# Mutating a nanobody against a YCII-related domain-containing protein

The starting design is a 115-residue nanobody (VHH) modelled against a YCII-related domain-containing protein. Every structure here is computed, and every binding outcome is inferred from those structures rather than measured.

Target sequence: MKYVIFYESAENVAAKAPAFFAEHVEHYEGYAADGRLVMIGTFADAQADGAMAIFTSREAAEEFVNNDPFVLNGVVSAWTIKEWNEALTGDGD

Starting nanobody: QLQLVESGGGLVQAGGSMRLSCAASRNVFNYLMGWHRQAPGKQRELVAKIFLGYIFYADSVKGRFTISRDNTKNTVYLQMNSLKVEDTAVYYCAALDLRRKEDYWGQGTQVTVSS

The two are predicted to dock like this:
Amino acid sequence: MKYVIFYESAENVAAKAPAFFAEHVEHYEGYAADGRLVMIGTFADAQADGAMAIFTSREAAEEFVNNDPFVLNGVVSAWTIKEWNEALTGDGD
Amino acid sequence: QLQLVESGGGLVQAGGSMRLSCAASRNVFNYLMGWHRQAPGKQRELVAKIFLGYIFYADSVKGRFTISRDNTKNTVYLQMNSLKVEDTAVYYCAALDLRRKEDYWGQGTQVTVSS
């Protein structure tokens, strides 16, 4: 079971996001370092389609979004967390 | 050590088009990649930058220039259309490692727009 954050971009995301890139990267790298964050990225058109990140627990995903510089500074206008049922787990090893 | 090599510059007539390329010595997908330019006697200025799906353009080039990337070739492009004499400059590729706060620069490529 994974937990997926979906971000909606605020208007003019390209104008807003650069001021917070470094803080946002530092934020998610902390979660990646301890394995709570599995994947993070944007869709190709971040203004239209936003971004997503995949976590190993709902608690980690909620903590992440509540402290994300992009959320706190209005780069992201809205977010949701959905439960993800994995078909390709790779855990047979 | 990341190395960046620009190419594609040269002489072009006003109203024309040119594409610059920036070849990186390794994968730069997670870097903030950008194009800057410096005209004679002026300060270096940002032209465009790209990080993941976030793309920014300076007002002076918006609608005329397009930044893009090919991750299979570790290459970033700047497509320049509707060129003006004011676009004449040395164009530099830059890569910023946002985690380490380190930047890397190419040696630049000259773009000359004739009237």
């Amino acid at each position: 079971m994974k937990y997926v954050i979906f971000y909606e971009s605020a208007e003019n995301v390209a104008a807003k996001a650069p001021a917070f890139f470094a803080e946002h990267v530092e934020h998610y790298e902390g979660y990646a370092a301890d394995g709570r964050l599995v994947m993070i990225g944007t869709f190709a058109d971040a203004q239209a389609d936003g971004a997503m990140a995949i976590f190993t627990s709902r608690e980690a995903a909620e903590e992440f979004v509540n402290n994300d510089p992009f959320v706190l500074n209005g780069v992201v206008s809205a977010w949701t967390i959905k439960e993800w049922n994995e078909a390709l787990t790779g855990d047979g090893d | 050590q990341l190395q960046l090599v620009e190419s594609g510059g040269g002489l072009v007539q006003a109203g024309g088009s040119m594409r610059l390329s920036c070849a990186a010595s390794r994968n730069v997908f997670n870097y903030l990649m950008g194009w800057h330019r410096q005209a004679p006697g002026k300060q270096r200025e940002l032209v465009a930058k790209i990080f993941l799906g976030y793309i920014f353009y300076a007002d002076s080039v918006k609608g005329r220039f397009t930044i893009s990337r090919d991750n299979t070739k570790n290459t970033v492009y700047l497509q320049m259309n509707s060129l003006k004499v004011e676009d004449t400059a040395v164009y530099y590729c830059a890569a910023l490692d946002l985690r380490r706060k380190e930047d890397y620069w190419g040696q630049g490529t000259q773009v000359t727009v004739s009237s």

Residues are numbered sequentially along each chain, not by an antibody scheme. The nanobody sits on a largely helical, nonpolar surface. Its Leu32 (CDR1), Phe51 (CDR2) and Leu98 (CDR3) gather around target Phe21, while CDR2 residues Leu52, Gly53 and Tyr54 meet target Thr42 on a strand. Binder Lys49 rests against target Pro18, and binder Arg99 pairs with target Glu29.

Each mutant changes the nanobody and is compared with the reference, the best design so far.

## F56Y

Phe56 in CDR2 only grazes target Ala14, and tyrosine adds a hydroxyl to its ring. For binding to the target, F56Y is predicted to be very harmful. The mutant cannot be placed reliably on the target. The hydroxyl may be costly to bury, but so slight a contact does not explain so large a loss.

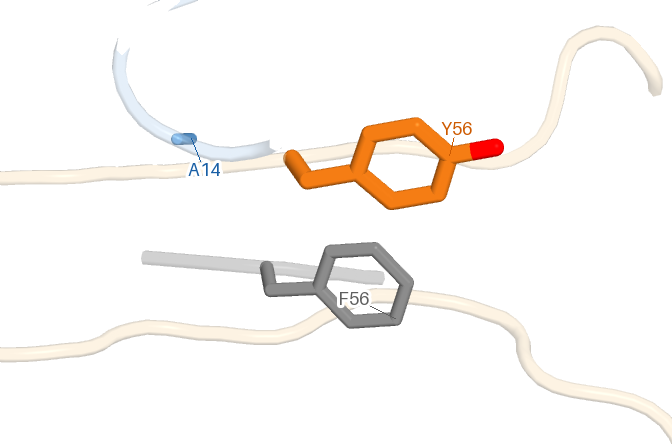
F56Y beside target Ala14, with the old side chain gray, the new one orange and target residues blue. Dashes in these pictures mark polar contacts in a single prediction; a bond that most other predictions lack is treated as absent in the text.

## Y54A

Tyr54 in CDR2 lies among target Val13, Ala17, Phe21, Thr42, Ala46 and Phe70. Alanine cuts it back to a methyl group. Against the reference, the Y54A mutant is expected to bind far more weakly. No dependable bound arrangement emerges, probably because the ring fills a hydrophobic pocket that alanine leaves empty.

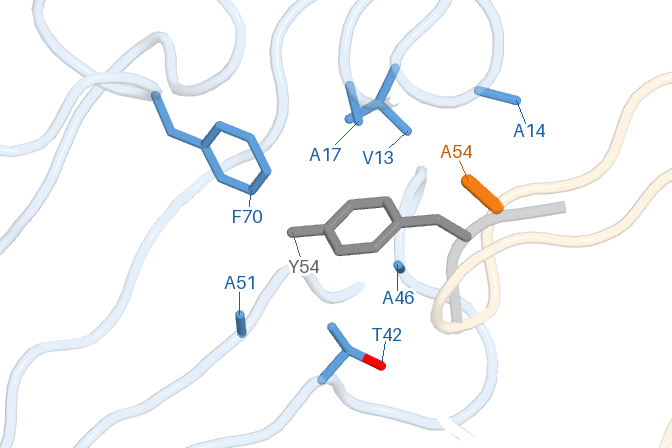
Y54A among target residues including Val13, Ala17, Thr42, Ala46 and Phe70.

## G53N

Gly53 in CDR2 hydrogen-bonds through its backbone to target Thr42, and asparagine gives it a polar side chain. Put simply, G53N is predicted to make the binder stick far less tightly. Its position on the target becomes uncertain. Glycine may allow a close approach or backbone shape that asparagine cannot match.

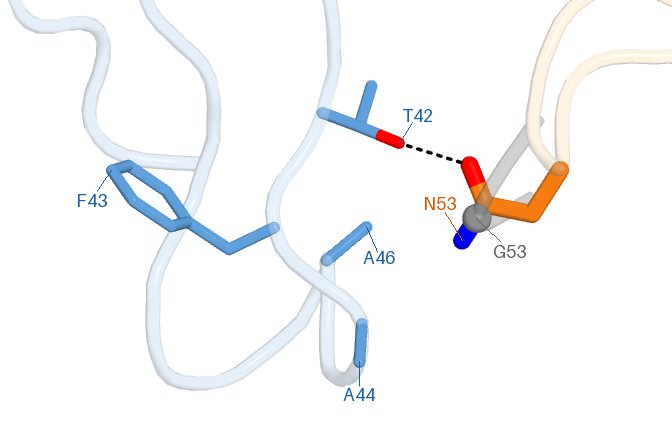
G53N with target Thr42, Phe43, Ala44 and Ala46.

## L32N

Leu32 in CDR1 leans against target Phe21. Asparagine is similar in size but polar. The computed effect of L32N is strongly unfavorable for binding. The model finds no convincing complex, plausibly because an amide gives up water here without gaining a hydrogen-bond partner.

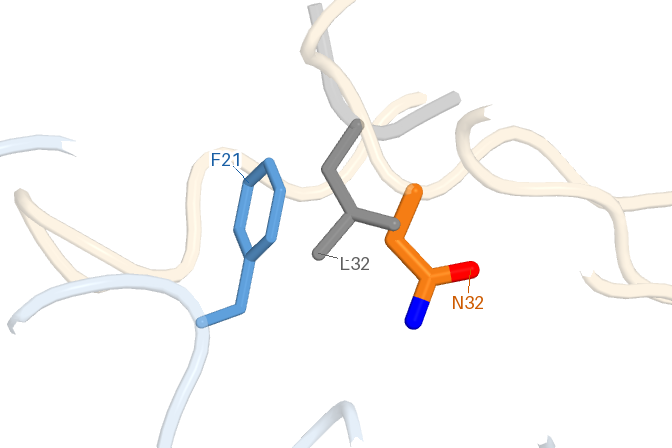
L32N beside target Phe21.

## R99E

Arg99 in CDR3 forms a salt bridge with target Glu29, and glutamate reverses its charge. For predicted binding, R99E is essentially inconsequential, and the starting design remains the reference. Glu99 now lies near the like-charged Glu29. The salt bridge therefore seems to contribute little in this design, perhaps because water screens the charges.

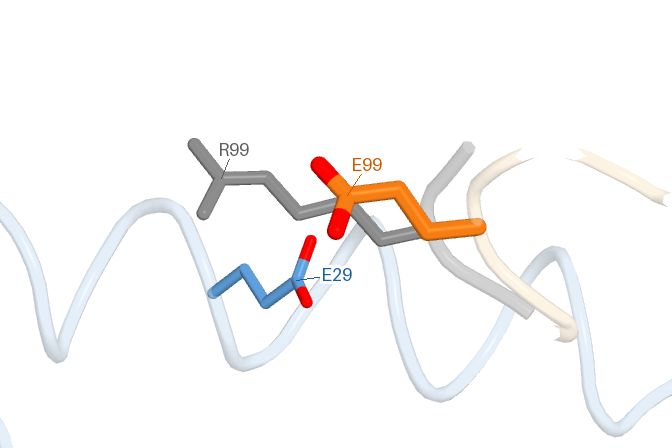
R99E beside target Glu29.

## L98F

Leu98 in CDR3 touches Phe21, Ala22 and Val25 along a target helix. Phenylalanine offers a larger, aromatic surface. The L98F mutant and the reference are predicted to bind about equally, so leucine stays. The ring meets the same residues, suggesting that the extra bulk fits but adds nothing useful.

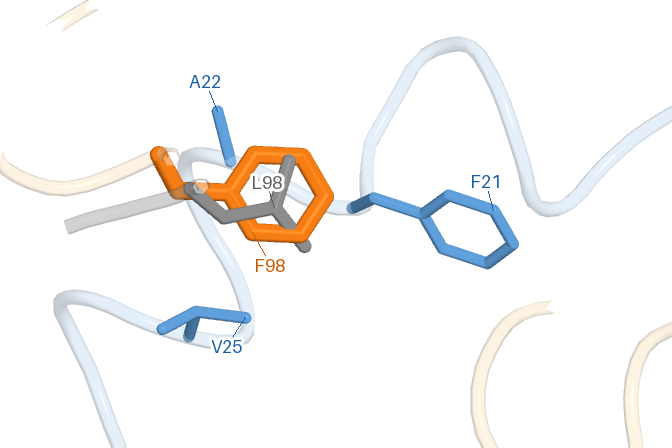
L98F with target Phe21, Ala22 and Val25.

## F51L

Phe51 in CDR2 contacts target Phe21 and Val25. Leucine is smaller but still hydrophobic. In the model, F51L makes the binder stick more tightly, and this mutant becomes the reference.

Leu51 keeps only the Phe21 contact, and its neighbors rearrange. Binder Leu32 moves from target Phe21 to Pro18, which binder Lys49 releases. Binder Leu52 gains Phe21, while binder Tyr54 trades it for target Ala14. The smaller side chain may let the whole interface settle into a better fit.

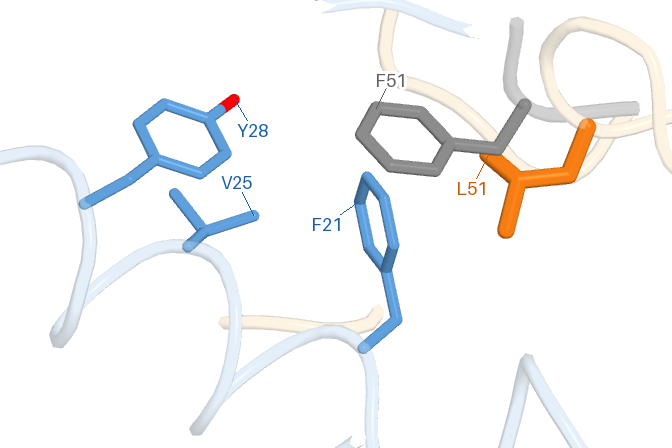
F51L with target Phe21, Val25 and Tyr28.

## Y54I

Binder Tyr54 now contacts target Val13, Ala14, Ala17, Thr42, Ala46 and Phe70. Isoleucine replaces its ring with a branched aliphatic group. The predicted effect is highly unfavorable for binding, and no reliable complex results. Taken with Y54A, this suggests that hydrophobicity is not enough and that the pocket needs tyrosine's reach, flat shape or hydroxyl.

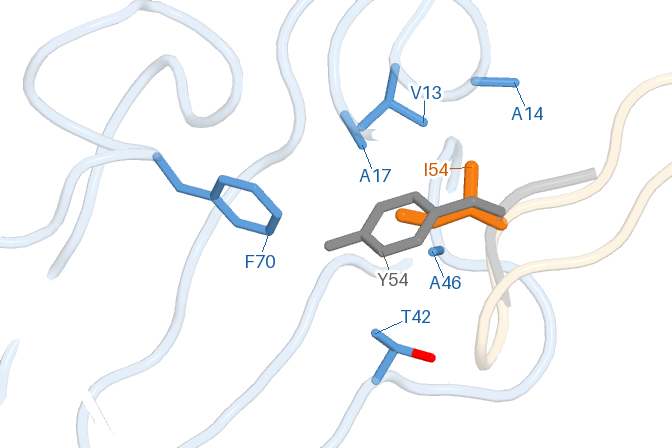
Y54I among target Val13, Ala14, Ala17, Thr42, Ala46 and Phe70.

## L51R

Binder Leu51 rests on target Phe21, and arginine puts a long, charged side chain there. For modelled binding, L51R is severely harmful. The mutant has no well-defined placement. Both phenylalanine and leucine support a complex, so the likely problem is fitting a charge into a nonpolar site.

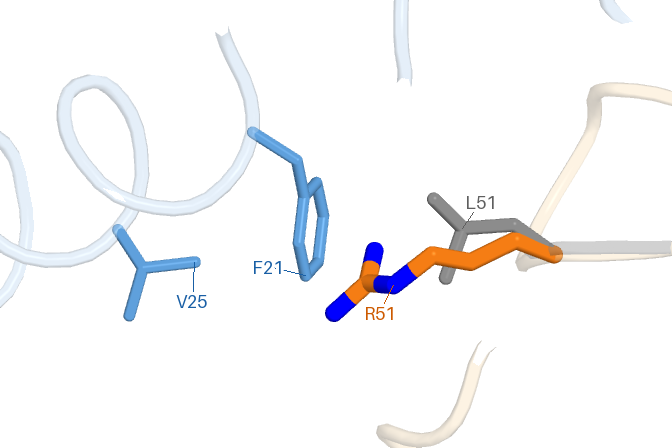
L51R laid onto the earlier design's pose, with target Phe21 and Val25.

## F56L

Binder Phe56 still just brushes target Ala14, and leucine removes its aromatic ring. Compared with the reference, the F56L mutant is predicted to bind more tightly, so Leu56 is carried forward with Leu51. The new side chain also touches Ala14 only lightly. Leucine, phenylalanine and tyrosine fare progressively worse, which suggests a preference for a compact nonpolar group, although the contacts do not show why.

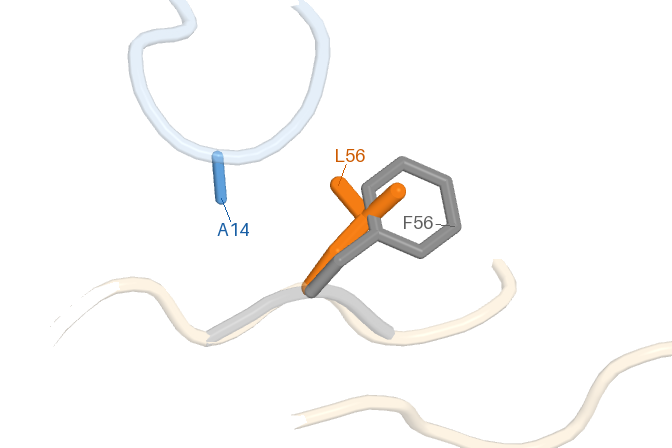
F56L beside target Ala14.

## L98F revisited

In the current reference, binder Leu98 lies against target Pro18 and Phe21. Simply put, changing it to phenylalanine is now expected to loosen binding. Phe98 adds a contact with target Ala22, but binder Arg99 loses its hold on Ala22 and Val25. The ring appears to displace its neighbor, so a mutation tolerated in one arrangement can be costly in another.

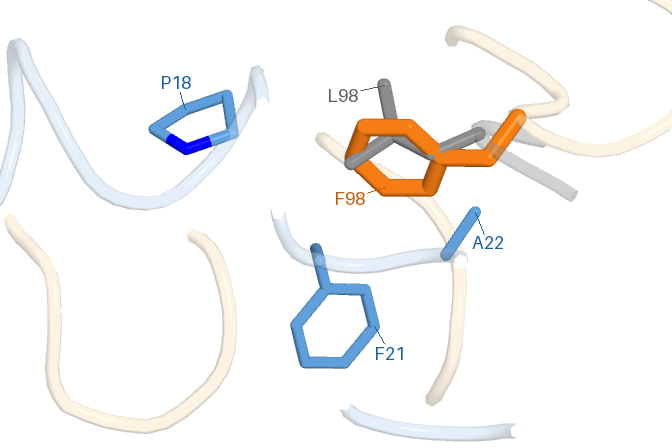
L98F with target Pro18, Phe21 and Ala22.

## R99Y

Binder Arg99 now lies along target Ala22 and Val25 while keeping its salt bridge to Glu29. Tyrosine substitutes an uncharged ring. The computed effect of R99Y is unfavorable for binding. Tyr99 merely skims target Ala22 and Glu26, although binder Leu51 gains target Pro18. Losing both the nonpolar contacts and the charge pair probably outweighs that gain.

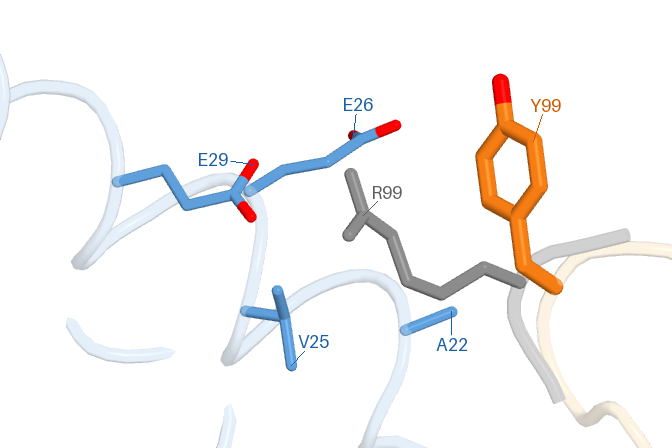
R99Y with target Ala22, Val25, Glu26 and Glu29.

## N30L

Asn30 in CDR1 makes only glancing contact with target Phe21. Leucine is a nonpolar replacement of similar size. For binding to the target, N30L is predicted to be beneficial, and it joins F51L and F56L in the reference. Leu30 sits against the Phe21 ring, probably extending the hydrophobic cluster in a way the amide cannot.

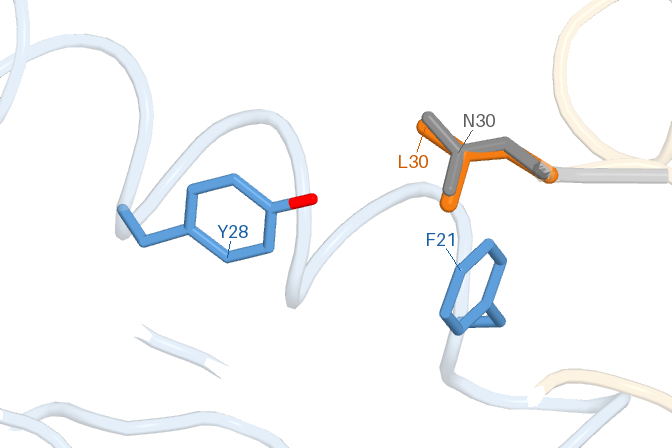
N30L with target Phe21 and Tyr28.

## L98F again

Binder Leu98 still touches target Pro18 and Phe21 when phenylalanine is introduced into the updated reference. The mutant is predicted to bind more weakly. Phe98 gains no new partner, and binder Arg99 again loses contact with target Ala22 and Val25. The repetition supports the idea that these CDR3 neighbors compete for space.

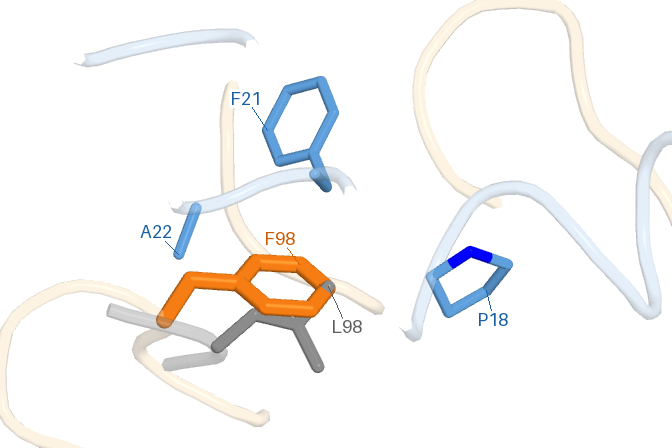
L98F beside target Pro18, Phe21 and Ala22.

## R99W

Binder Arg99 spans target Ala22, Val25 and Glu29. Tryptophan offers a broad aromatic face with no charge. In the model, R99W makes the binder stick less tightly. Trp99 covers target Phe21, Ala22 and Val25, and binder Leu51 gains target Pro18, but the salt bridge is gone.

Since glutamate is tolerated in the starting design, charge may not be the whole explanation. A flexible polar chain may suit this site better than a rigid ring, or the bridge may matter more in the rearranged interface.

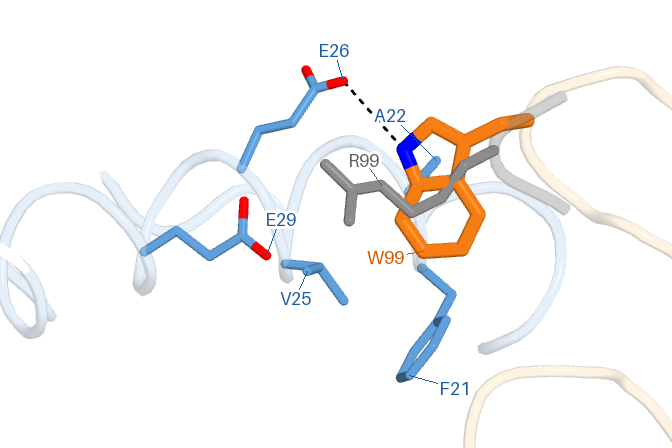
R99W with target Phe21, Ala22, Val25, Glu26 and Glu29.

## L30F

Binder Leu30 contacts target Phe21, and phenylalanine would pair one ring with another. The predicted effect of L30F is unfavorable for binding. Phe30 still meets Phe21, so the contacts do not account for the loss. Leucine may simply fit the space better.

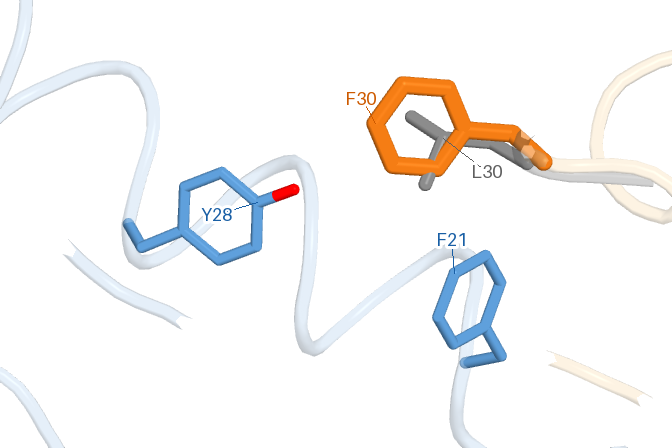
L30F with target Phe21 and Tyr28.

## I55F

Ile55 in CDR2 lightly touches target Ala14 and Ala44, and phenylalanine lengthens its reach. For computed binding, I55F is of little consequence, and isoleucine stays. Phe55 lies against Asp45 in a target loop, a charged partner that probably offers a nonpolar ring little reward.

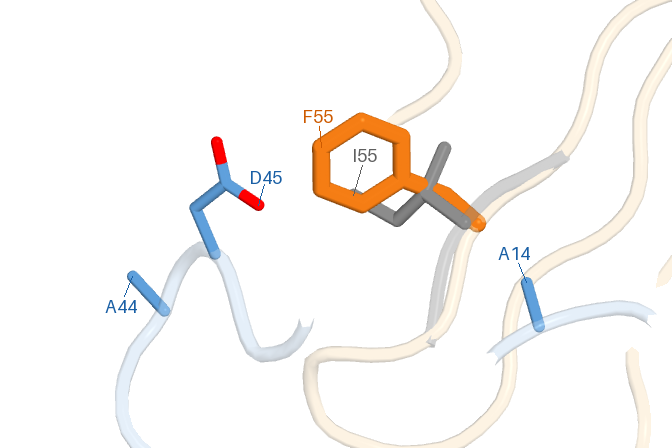
I55F with target Ala14, Ala44 and Asp45.

## The resulting design

The best design carries N30L, F51L and F56L. It is predicted to bind far better than the starting nanobody, and its interface is modelled with confidence.

Final sequence: QLQLVESGGGLVQAGGSMRLSCAASRNVFLYLMGWHRQAPGKQRELVAKILLGYILYADSVKGRFTISRDNTKNTVYLQMNSLKVEDTAVYYCAALDLRRKEDYWGQGTQVTVSS

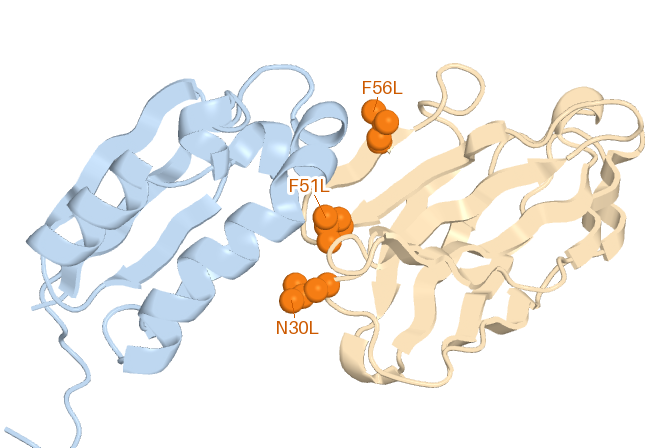
The final complex, with the target pale blue, the binder pale orange and the side chains changed by N30L, F51L and F56L as orange spheres.

## What this target wants from a binder

The predictions favor medium-sized hydrophobic side chains around target Phe21 and Pro18. Binder Leu30, Leu51, Leu52 and Leu98 surround Phe21, while Leu32 and Leu98 cover Pro18. Nearby, binder Leu56 rests against target Ala14 in the final model. Leucine is preferred to phenylalanine at binder positions 30, 51 and 56, and at 98 once the interface has rearranged.

They also favor keeping binder Tyr54 in its pocket and glycine at position 53, whose backbone hydrogen-bonds to target Thr42 and Ala46 in the final model. At binder position 99, flexible arginine, lying along the helix and reaching target Glu29, is preferred to either aromatic residue tried. Position 55 accepts isoleucine or phenylalanine about equally.

The binder changes predicted to cost most, and so the ones to avoid, are shrinking Tyr54, putting asparagine at 32 or 53, placing arginine at 51 and introducing tyrosine at 56.